Side-chain swaps in a nanobody against an invasion associated locus B family protein

The target was an invasion associated locus B family protein from Alphaproteobacteria, possibly a single domain of it. The site was a patch of strands and neighboring loops, with hydrophobic side chains lying among polar and charged ones.

Target sequence: MPVTPRECTMLMIRRRWLLATLAAIATLGGASAQDVAAWRVECTGDGKALDCRAVQQLFQRVQNQGDRLLVAVLVRRPPDAKTAQMTMQLPLGVNLTEAIRVRVDGGAPERQPIQTCTNVGCFVSMSVNDKFLAAMRTGKELKLTVYDTNKKPVEMSLPLLGFALAYDKVKS

Starting nanobody: QVQLQESGGGLVQAGGSLRLSCAASGNTDGIYFMGWYRQAPGKEREFVAGIFFAVPNYADSVKGRFTISRDNAKNTVYLQMNSLKPEDTAVYYCAAEEGSRPEPYWGQGTQVTVSS

The two are predicted to dock like this:
């Protein structure tokens, strides 16, 4: 009787104990904390062609209330465009009269106006020139500065680990 | 660093009202959220109300009874608690979150006790 359900169960228990030790490290978060997703590829299709983008998100996670988006970054390469396009989704309630700042690590910031807001957030789009794209492919963090209603800066950081791989899957 | 100072807790009869205050001091640049959580004995800390950028948010259990507001010049949030119920009895904690830091700042807490 070499393979029984009981022996498979015991192996699952051992693996859960090893995972529990790793999960104990993750219990430092508390009732609310920021959380960051991994870079991923998202595609939408209309039955004719796929429109793919590399996506990164930062959330405020609130225990018992779900997630609240702090910022999303989407990077695509339109088929006829010479440069990548980056779209940033910001929360409602940000200052609309101050341009946001976007930079990689300690590099020079790009200033961009907020272009429109809908019921799901405020949106900023920019062309990503070759220098900025190269910085994103090799850099550590993408840093976005938005402003509150008192014009005070709020800087948010998104890891760039995995961006190059996701973006390579997106461009044609 | 940010320090949070709460005030306004106390004992009140059911149906009554209280107003909590939380003042933030220190370097308040980068704060995108200020709000209130509560913890009743033997229960987990739960969200009550907060201002996310400029948008107020409420837990379902307090909608229509509690109102959060902010005085930006003073970096202070207020929680007006009306129609209080014994179930609202808890320690109320002020919290603030900033963009460059993954974890919130917490106040010491203020006791709210609603007698039946």
């Amino acid at each position: 009787m070499p393979v029984t359900p009981r022996e498979c169960t015991m192996l699952m228990i051992r693996r859960r104990w090893l995972l529990a030790t790793l999960a104990a490290i993750a219990t430092l978060g508390g009732a609310s904390a920021q959380d960051v997703a991994a870079w991923r590829v998202e595609c939408t299709g209309d039955g004719k062609a796929l429109d793919c983008r590399a996506v990164q998100q930062l959330f405020q996670r609130v225990q018992n209330q779900g997630d609240r988006l702090l910022v999303a970054v989407l990077v695509r390469r339109p088929p006829d465009a010479k440069t990548a396009q980056m779209t940033m989704q910001l929360p409602l309630g940000v200052n609309l009269t101050e341009a946001i700042r976007v930079r990689v690590d300690g590099g020079a910031p790009e200033r961009q106006p907020i272009q429109t807001c809908t019921n799901v957030g405020c949106f900023v789009s920019m062309s990503v020139n070759d220098k900025f794209l190269a910085a994103m492919r090799t850099g550590k963090e993408l840093k976005l500065t938005v402003y509150d209603t008192n014009k005070k800066p709020v800087e948010m950081s998104l890891p760039l680990l995995g961006f190059a791989l996701a973006y390579d899957k997106v461009k044609s | 660093q940010v320090q949070l100072q709460e005030s306004g807790g106390g004992l009140v009869q059911a149906g009554g009202s209280l107003r909590l205050s939380c003042a933030a001091s220190g370097n308040t640049d980068g704060i995108y959220f200020m709000g209130w959580y509560r913890q009743a004995p033997g229960k987990e800390r739960e969200f009550v109300a907060g201002i996310f950028f400029a948008v107020p948010n409420y837990a379902d259990s307090v909608k229509g009874r509690f109102t959060i507001s902010r005085d930006n010049a003073k970096n202070t949030v207020y929680l007006q608690m009306n129609s209080l119920k014994p179930e609202d009895t808890a320690v109320y904690y002020c919290a603030a979150e900033e963009g460059s830091r993954p974890e919130p700042y917490w106040g010491q807490g203020t006791q709210v006790t609603v007698s039946s």

Numbering runs sequentially along each chain, without an antibody scheme. All structures and outcomes came from computer prediction, and nothing was assayed. Each mutant was compared with the parent sequence, meaning the best design up to that point.

The first mutant had tryptophan in place of the binder's Tyr32, a CDR1 residue resting on the target's Leu70 and Val154. Predicted binding was greatly reduced, and no reliable pose emerged. The larger indole may not have fitted the space available.

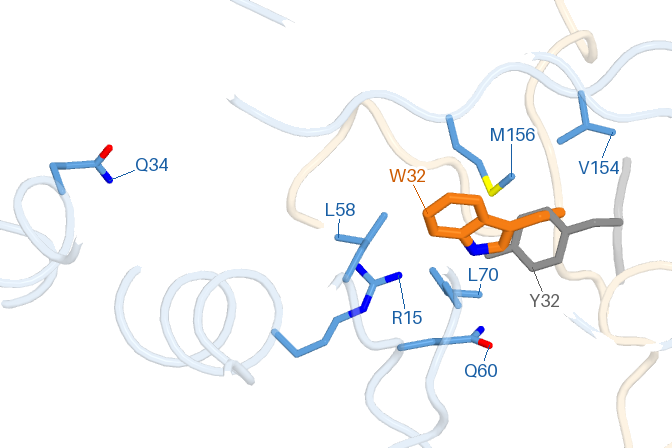
Tryptophan in place of Tyr32 near the target's Leu70 and Val154, with the old side chain gray, the new one orange and target residues blue. Throughout, dashed lines are the polar contacts of just the one model drawn; the text goes by what most predictions agree on, which may be fewer bonds.

Aspartate was tried in place of the same Tyr32, over the same leucine and valine. This mutant was a far poorer predicted binder and could not be placed with confidence. A short, charged side chain probably suited that hydrophobic surface badly.

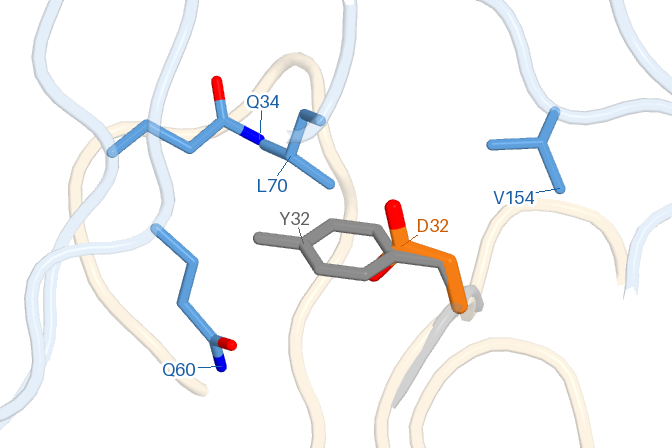
Aspartate in place of Tyr32, laid onto the parent's pose, with the target's Gln60, Leu70 and Val154.

One mutant combined phenylalanine in place of the binder's Tyr32, glutamine in place of Ala54, tryptophan in place of Tyr58 and serine in place of Arg101. Tyr32 had covered the target's Leu70 and Val154, Ala54 had met Gly93, Tyr58 had grazed Gln65, and the Arg101 backbone had hydrogen-bonded to Gln34. Computed binding went down sharply. The model gave no dependable pose, and no single swap could be blamed.

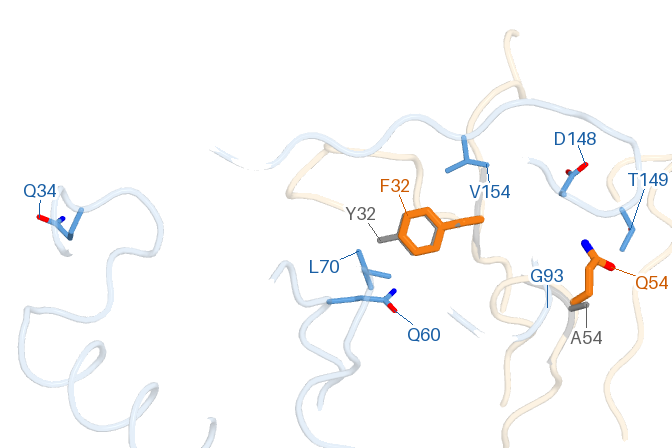
Phenylalanine in place of Tyr32 and glutamine in place of Ala54, with target residues including Leu70, Gly93 and Val154.

In CDR2, tyrosine went in place of the binder's Asn57, which only brushed the target's Arg68. Predicted binding was improved, and this became the parent sequence. The ring lay against Arg68, while the binder's Phe33 gained contact with the target's Gln60. An aromatic face can pair well with arginine's flat, charged group, which may explain the gain.

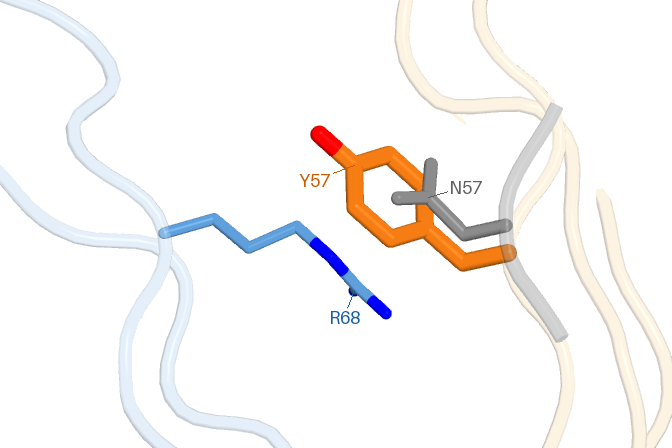
Tyrosine in place of Asn57, beside the target's Arg68.

In CDR3, glutamate went in place of the binder's Pro104, which sat against the target's Ser32. The swap was computed to be unfavorable. Glutamate hardly reached Ser32, and the binder lost the contacts from Phe33 to the target's Gln60, Tyr37 to Ser32 and Arg101 to Gln34. Proline's rigidity may have been holding the loop in position.

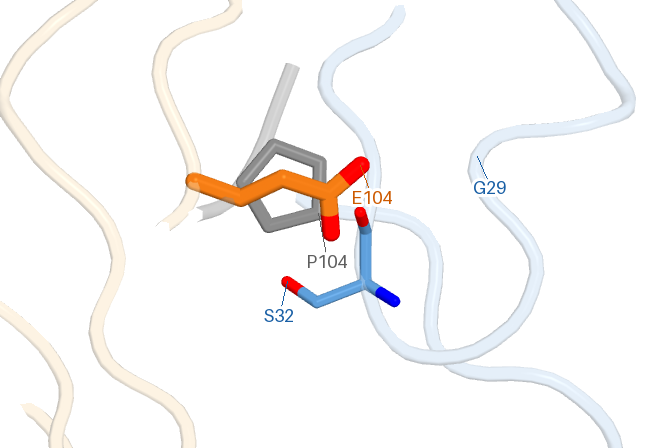
Glutamate in place of Pro104, with the target's Gly29 and Ser32.

Methionine was put in place of the binder's Phe52, a CDR2 residue touching the target's Gln60, Arg68, Leu70 and Pro91. The swap was expected to enhance affinity and joined Tyr57 in the parent sequence. Methionine kept all but Pro91 in this model. The binder's Phe53 reached the target's Asp148, although Tyr32 lost Gln60 and Asn72 lost a hydrogen bond to Asn150. A flexible hydrophobic chain perhaps let the neighboring ring settle better.

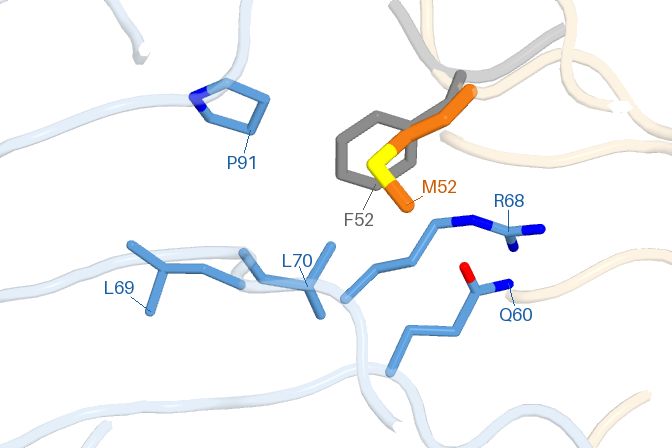
Methionine in place of Phe52, among the target's Gln60, Arg68, Leu70 and Pro91.

Another mutant carried lysine in place of the binder's Thr28, threonine in place of Tyr32, leucine in place of Phe53 and leucine in place of Pro104. Thr28 had hydrogen-bonded to the target's Lys152, Tyr32 had covered Leu70 and Val154, and Phe53 had nestled among Pro91, Gly93, Val94, Val146, Asp148 and Val154. Pro104 by then had no stable partner. Predicted binding was reduced severely, with no trustworthy pose. Losing both aromatic rings was a plausible cause, though neither loss was isolated here.

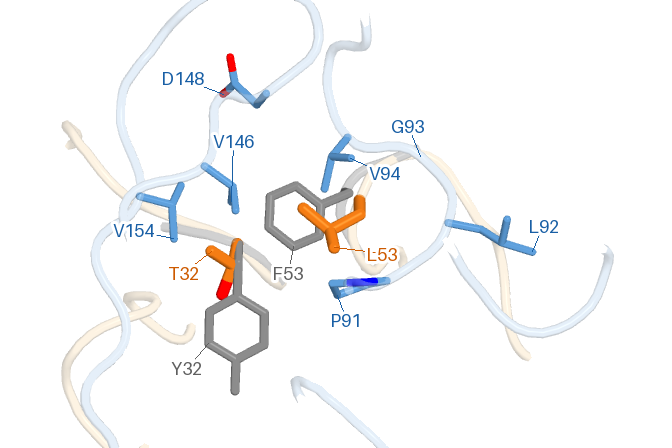
Leucine in place of Phe53 and threonine in place of Tyr32, laid onto the parent's pose, near the target's Pro91, Val94, Val146 and Val154.

Threonine was tried in place of the binder's Pro102, a CDR3 residue with no lasting target contact. Predicted binding was essentially unchanged, and the parent sequence stayed. Threonine touched the target's Gln34 and formed a backbone-to-backbone hydrogen bond with it, but these contacts apparently added little.

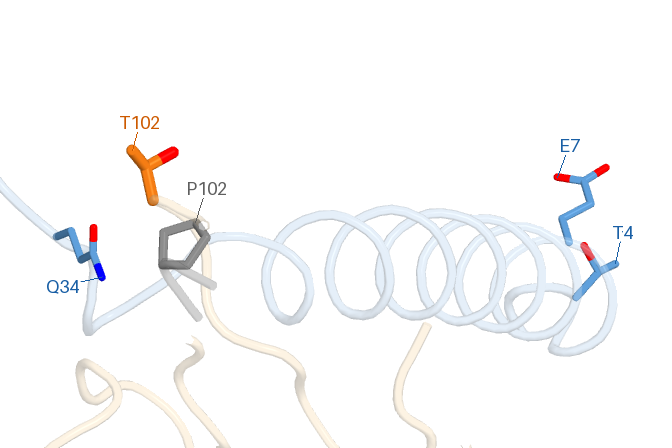
Threonine in place of Pro102, with the target's Thr4, Glu7 and Gln34.

Tyrosine went in place of the binder's Phe33, a CDR1 residue leaning on the target's Gln60. Computed binding stayed about level, so the swap was not kept. The ring still met Gln60, and the added hydroxyl seemed to find nothing useful.

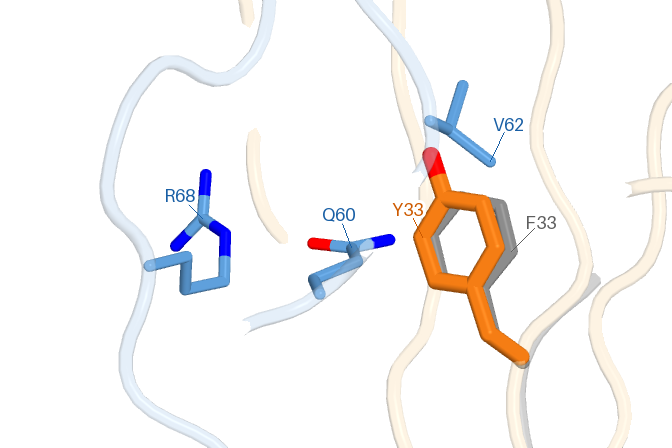
Tyrosine in place of Phe33, near the target's Gln60, Val62 and Arg68.

The next mutant had arginine in place of the binder's Gly30, phenylalanine in place of Tyr32, valine in place of Pro102 and arginine in place of Tyr105. Gly30 had shared a backbone hydrogen bond with the target's Pro153, Tyr32 had rested on Leu70 and Val154, and the other two had no steady partners. The set was expected to reduce affinity. The pose shifted, the binder's Arg30 only skimmed the target's Pro153, Val154 and Glu155, and Ala54 left Gly93. Phe32 kept the old contacts and added Met156, while Val102 grazed Gln34 and Arg105 found no partner. The lost backbone bond may have mattered, but the swaps could not be separated.

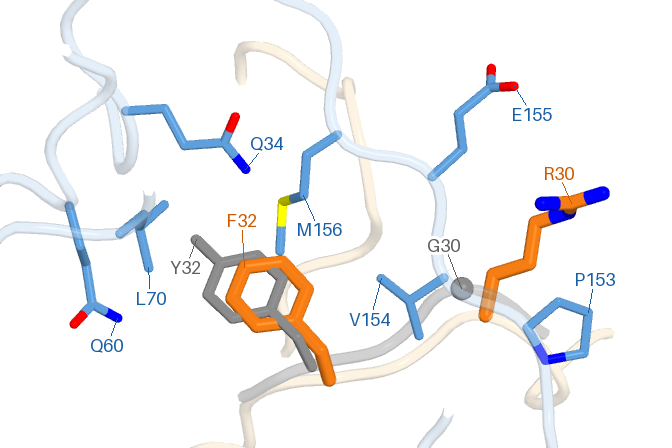
Phenylalanine in place of Tyr32 and arginine in place of Gly30, with the target's Leu70, Pro153, Val154 and Met156.

Leucine was placed at the binder's position 57, in place of the tyrosine lying against the target's Arg68. The result was a poorer predicted binder. Leucine still touched Arg68, but the binder's Glu44 lost its hydrogen bond to the target's Gln63 and Met52 left Leu70. Since asparagine had also trailed tyrosine, the aromatic ring seemed to count for more than mere contact.

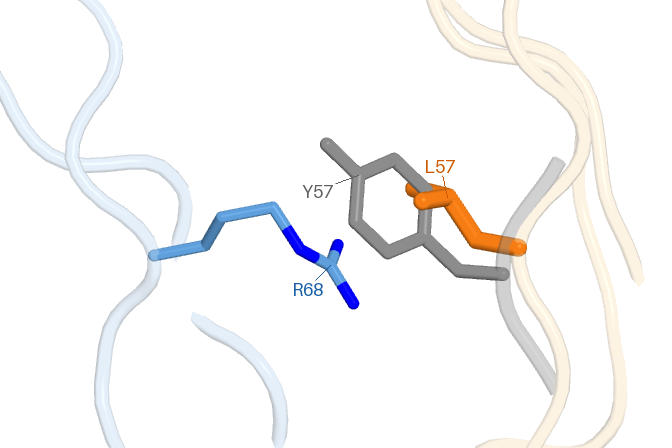
Leucine in place of Tyr57, beside the target's Arg68.

A further mutant brought together phenylalanine in place of the binder's Tyr32, tyrosine in place of Phe33, glycine in place of Ala54 and proline in place of Ser100. On the target, Tyr32 had touched Leu70 and Val154, Phe33 had touched Gln60, Ala54 had touched Gly93, and Ser100 had paired backbones with Glu155. The combination was computed to be strongly unfavorable and yielded no credible pose. Proline lacks a backbone NH and could have broken that pairing, though this was not tested alone.

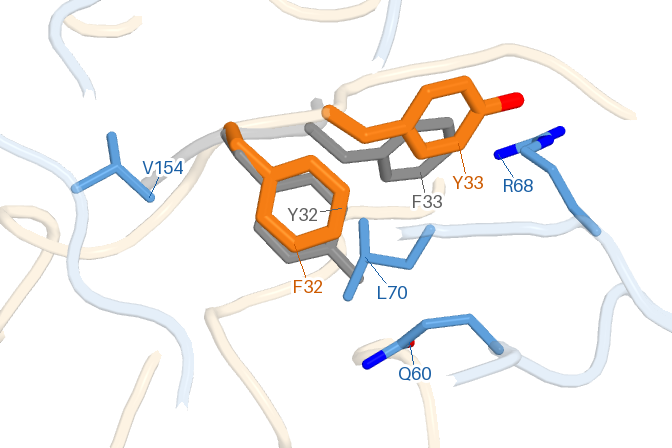
Phenylalanine in place of Tyr32 and tyrosine in place of Phe33, with the target's Gln60, Arg68, Leu70 and Val154.

Tyrosine in place of the binder's Phe33 was then combined with lysine in place of Glu98, glycine in place of Ser100 and threonine in place of Pro102. Phe33 had touched the target's Gln60 and Ser100 had paired with Glu155, while Glu98 and Pro102 had no consistent contacts. Computed binding went up, and all four swaps entered the parent sequence.

In a shifted pose, the binder's Tyr33 reached the target's Val62 as well as Gln60, and the Thr102 backbone bonded to Arg61. Gly100 only brushed Glu155 and Ser157, and Lys98 had no stable partner. The binder's framework Tyr37 gained Val62 and a hydrogen bond to the Gln63 backbone, Phe47 moved from Val62 to Asn64, Glu44 lost Gln63, and Met52 left Leu70. Tyr33 and Thr102 had each been neutral alone, so the gain probably needed the other swaps or the combination.

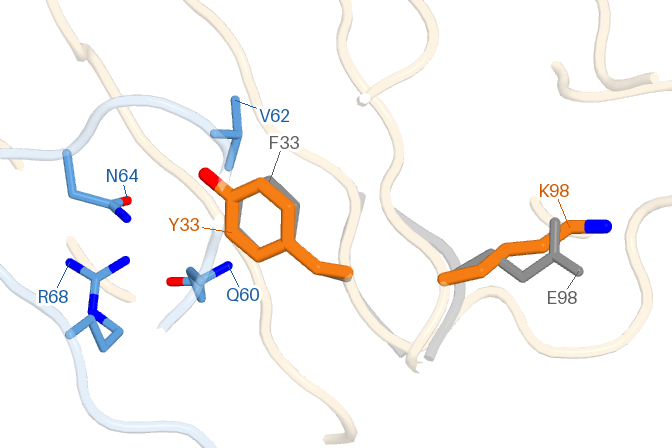
Tyrosine in place of Phe33 and lysine in place of Glu98, with the target's Gln60, Val62, Asn64 and Arg68.

Valine went in place of the binder's Glu97, a CDR3 residue that lay along the target's Gln60, Arg61 and Val62 and hydrogen-bonded to the backbone of the latter two. Predicted binding was reduced. The pose moved, and valine scarcely met Gln60 and Val62. The binder's Gly100 gained a backbone bond to the target's Glu155, but Gly99 lost Ser157, Tyr37 lost Gln63 and Phe47 lost Asn64. Valine probably lacked both the reach and the hydrogen-bond acceptors needed.

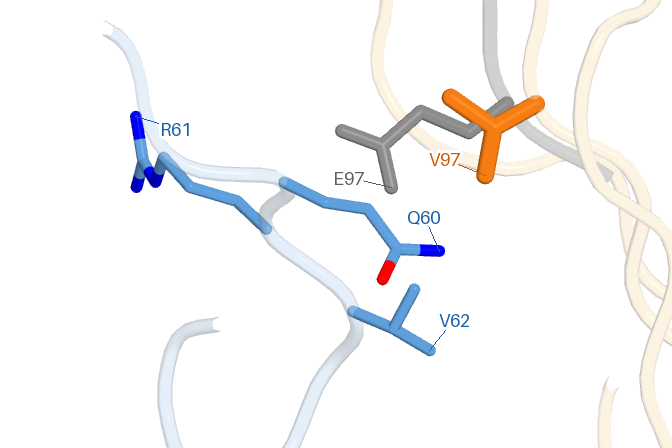
Valine in place of Glu97, with the target's Gln60, Arg61 and Val62.

Phenylalanine was also tried in place of Glu97, against that same stretch of the target. This swap was expected to reduce affinity. The ring covered Gln60, Arg61 and Val62 without the hydrogen bonds. The binder's framework turned toward the target's Gln65 and away from Gln63 and Asn64, and Tyr33 lost Val62. Bulk apparently could not substitute for the carboxylate's bonds to the backbone.

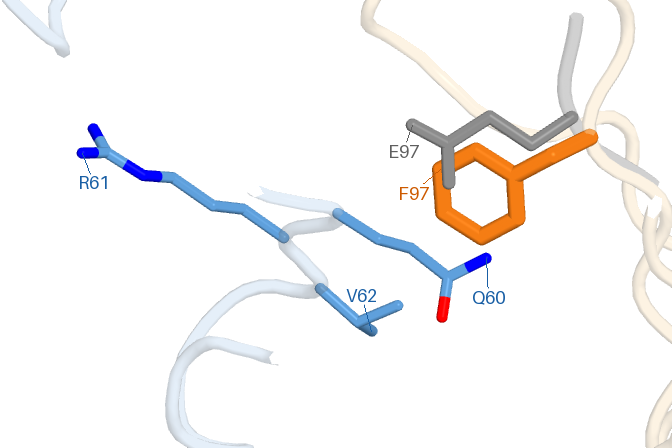
Phenylalanine in place of Glu97, with the target's Gln60, Arg61 and Val62.

Glutamine was tested alone in place of the binder's Ala54, which touched the target's Gly93. The mutant was about as good a predicted binder as the parent sequence, which was retained. Glutamine instead met the target's Thr149 and hydrogen-bonded to it, perhaps an even trade.

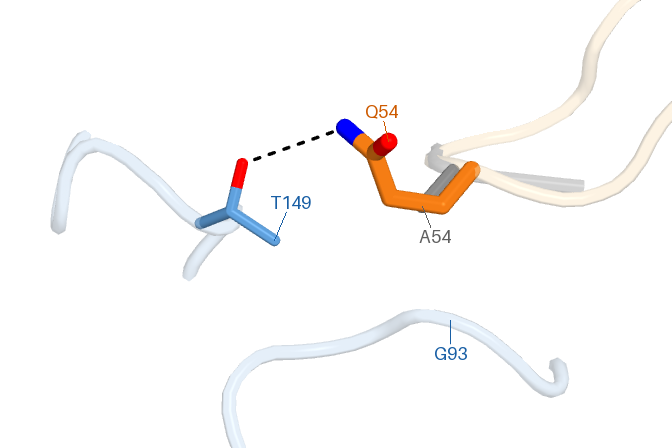
Glutamine in place of Ala54, with the target's Gly93 and Thr149.

Valine went in place of the binder's Ile31, a CDR1 residue at the fringe of the target's Val154. The swap was computed to be roughly neutral and was not kept. Valine was equally peripheral. The binder's CDR3 exchanged hydrogen bonds to the target's Ser157 for others to Glu155 and Arg61, and Ala54 left Gly93, with no evident net effect.

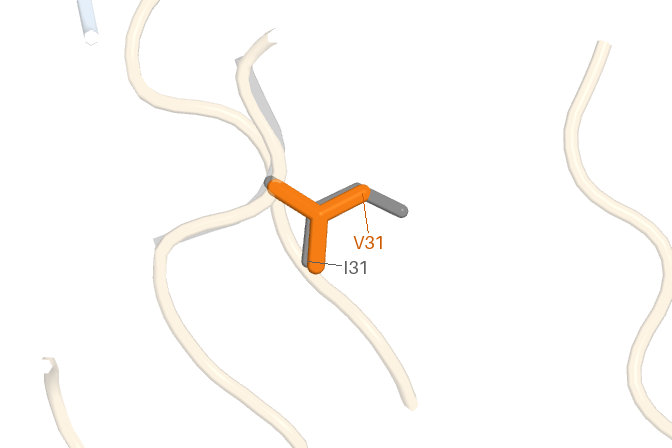
Valine in place of Ile31, with no target residue close enough to be drawn.

The best design carried Tyr33, Met52, Tyr57, Lys98, Gly100 and Thr102. It was a far better predicted binder than the start, with a confidently modelled interface.

Final nanobody: QVQLQESGGGLVQAGGSLRLSCAASGNTDGIYYMGWYRQAPGKEREFVAGIMFAVPYYADSVKGRFTISRDNAKNTVYLQMNSLKPEDTAVYYCAAEKGGRTEPYWGQGTQVTVSS

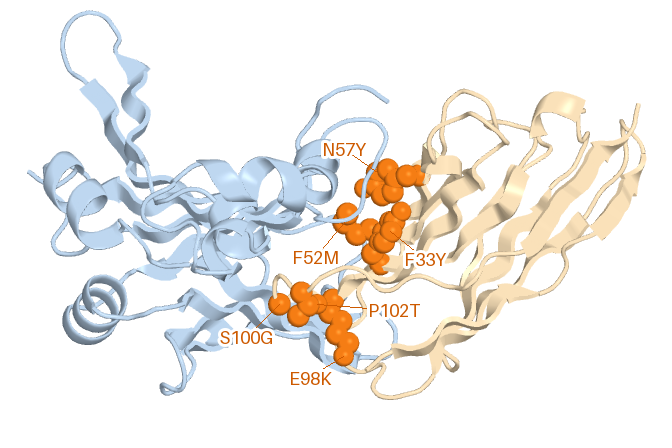
The whole final complex, with the target pale blue, the binder pale orange and side chains that differ from the start as orange spheres.

The predictions favored aromatic rings over the target's hydrophobic patch. The binder's Tyr32 covered Leu70 and Val154 and hydrogen-bonded to Gln60, while Phe53, never swapped alone, sat among Pro91, Val94, Val146 and Val154. Around the target's Arg68, they favored flexible methionine at binder position 52 and tyrosine at 57.

Along the target's Gln60 to Val62, the models preferred glutamate at binder position 97 to bond with the backbone, with Tyr33, Tyr37 and Pro104 against Val62. The binder's Arg101 and Glu103 formed modelled salt bridges with the target's Glu141 and Arg61, respectively, though neither was tested singly. Positions 31, 33, 54 and 102 tolerated the lone swaps tried. The predictions argued against hydrophobic replacements for Glu97, leucine at 57, glutamate at 104 and, above all, replacing Tyr32, since every mutant that did so was a poorer predicted binder.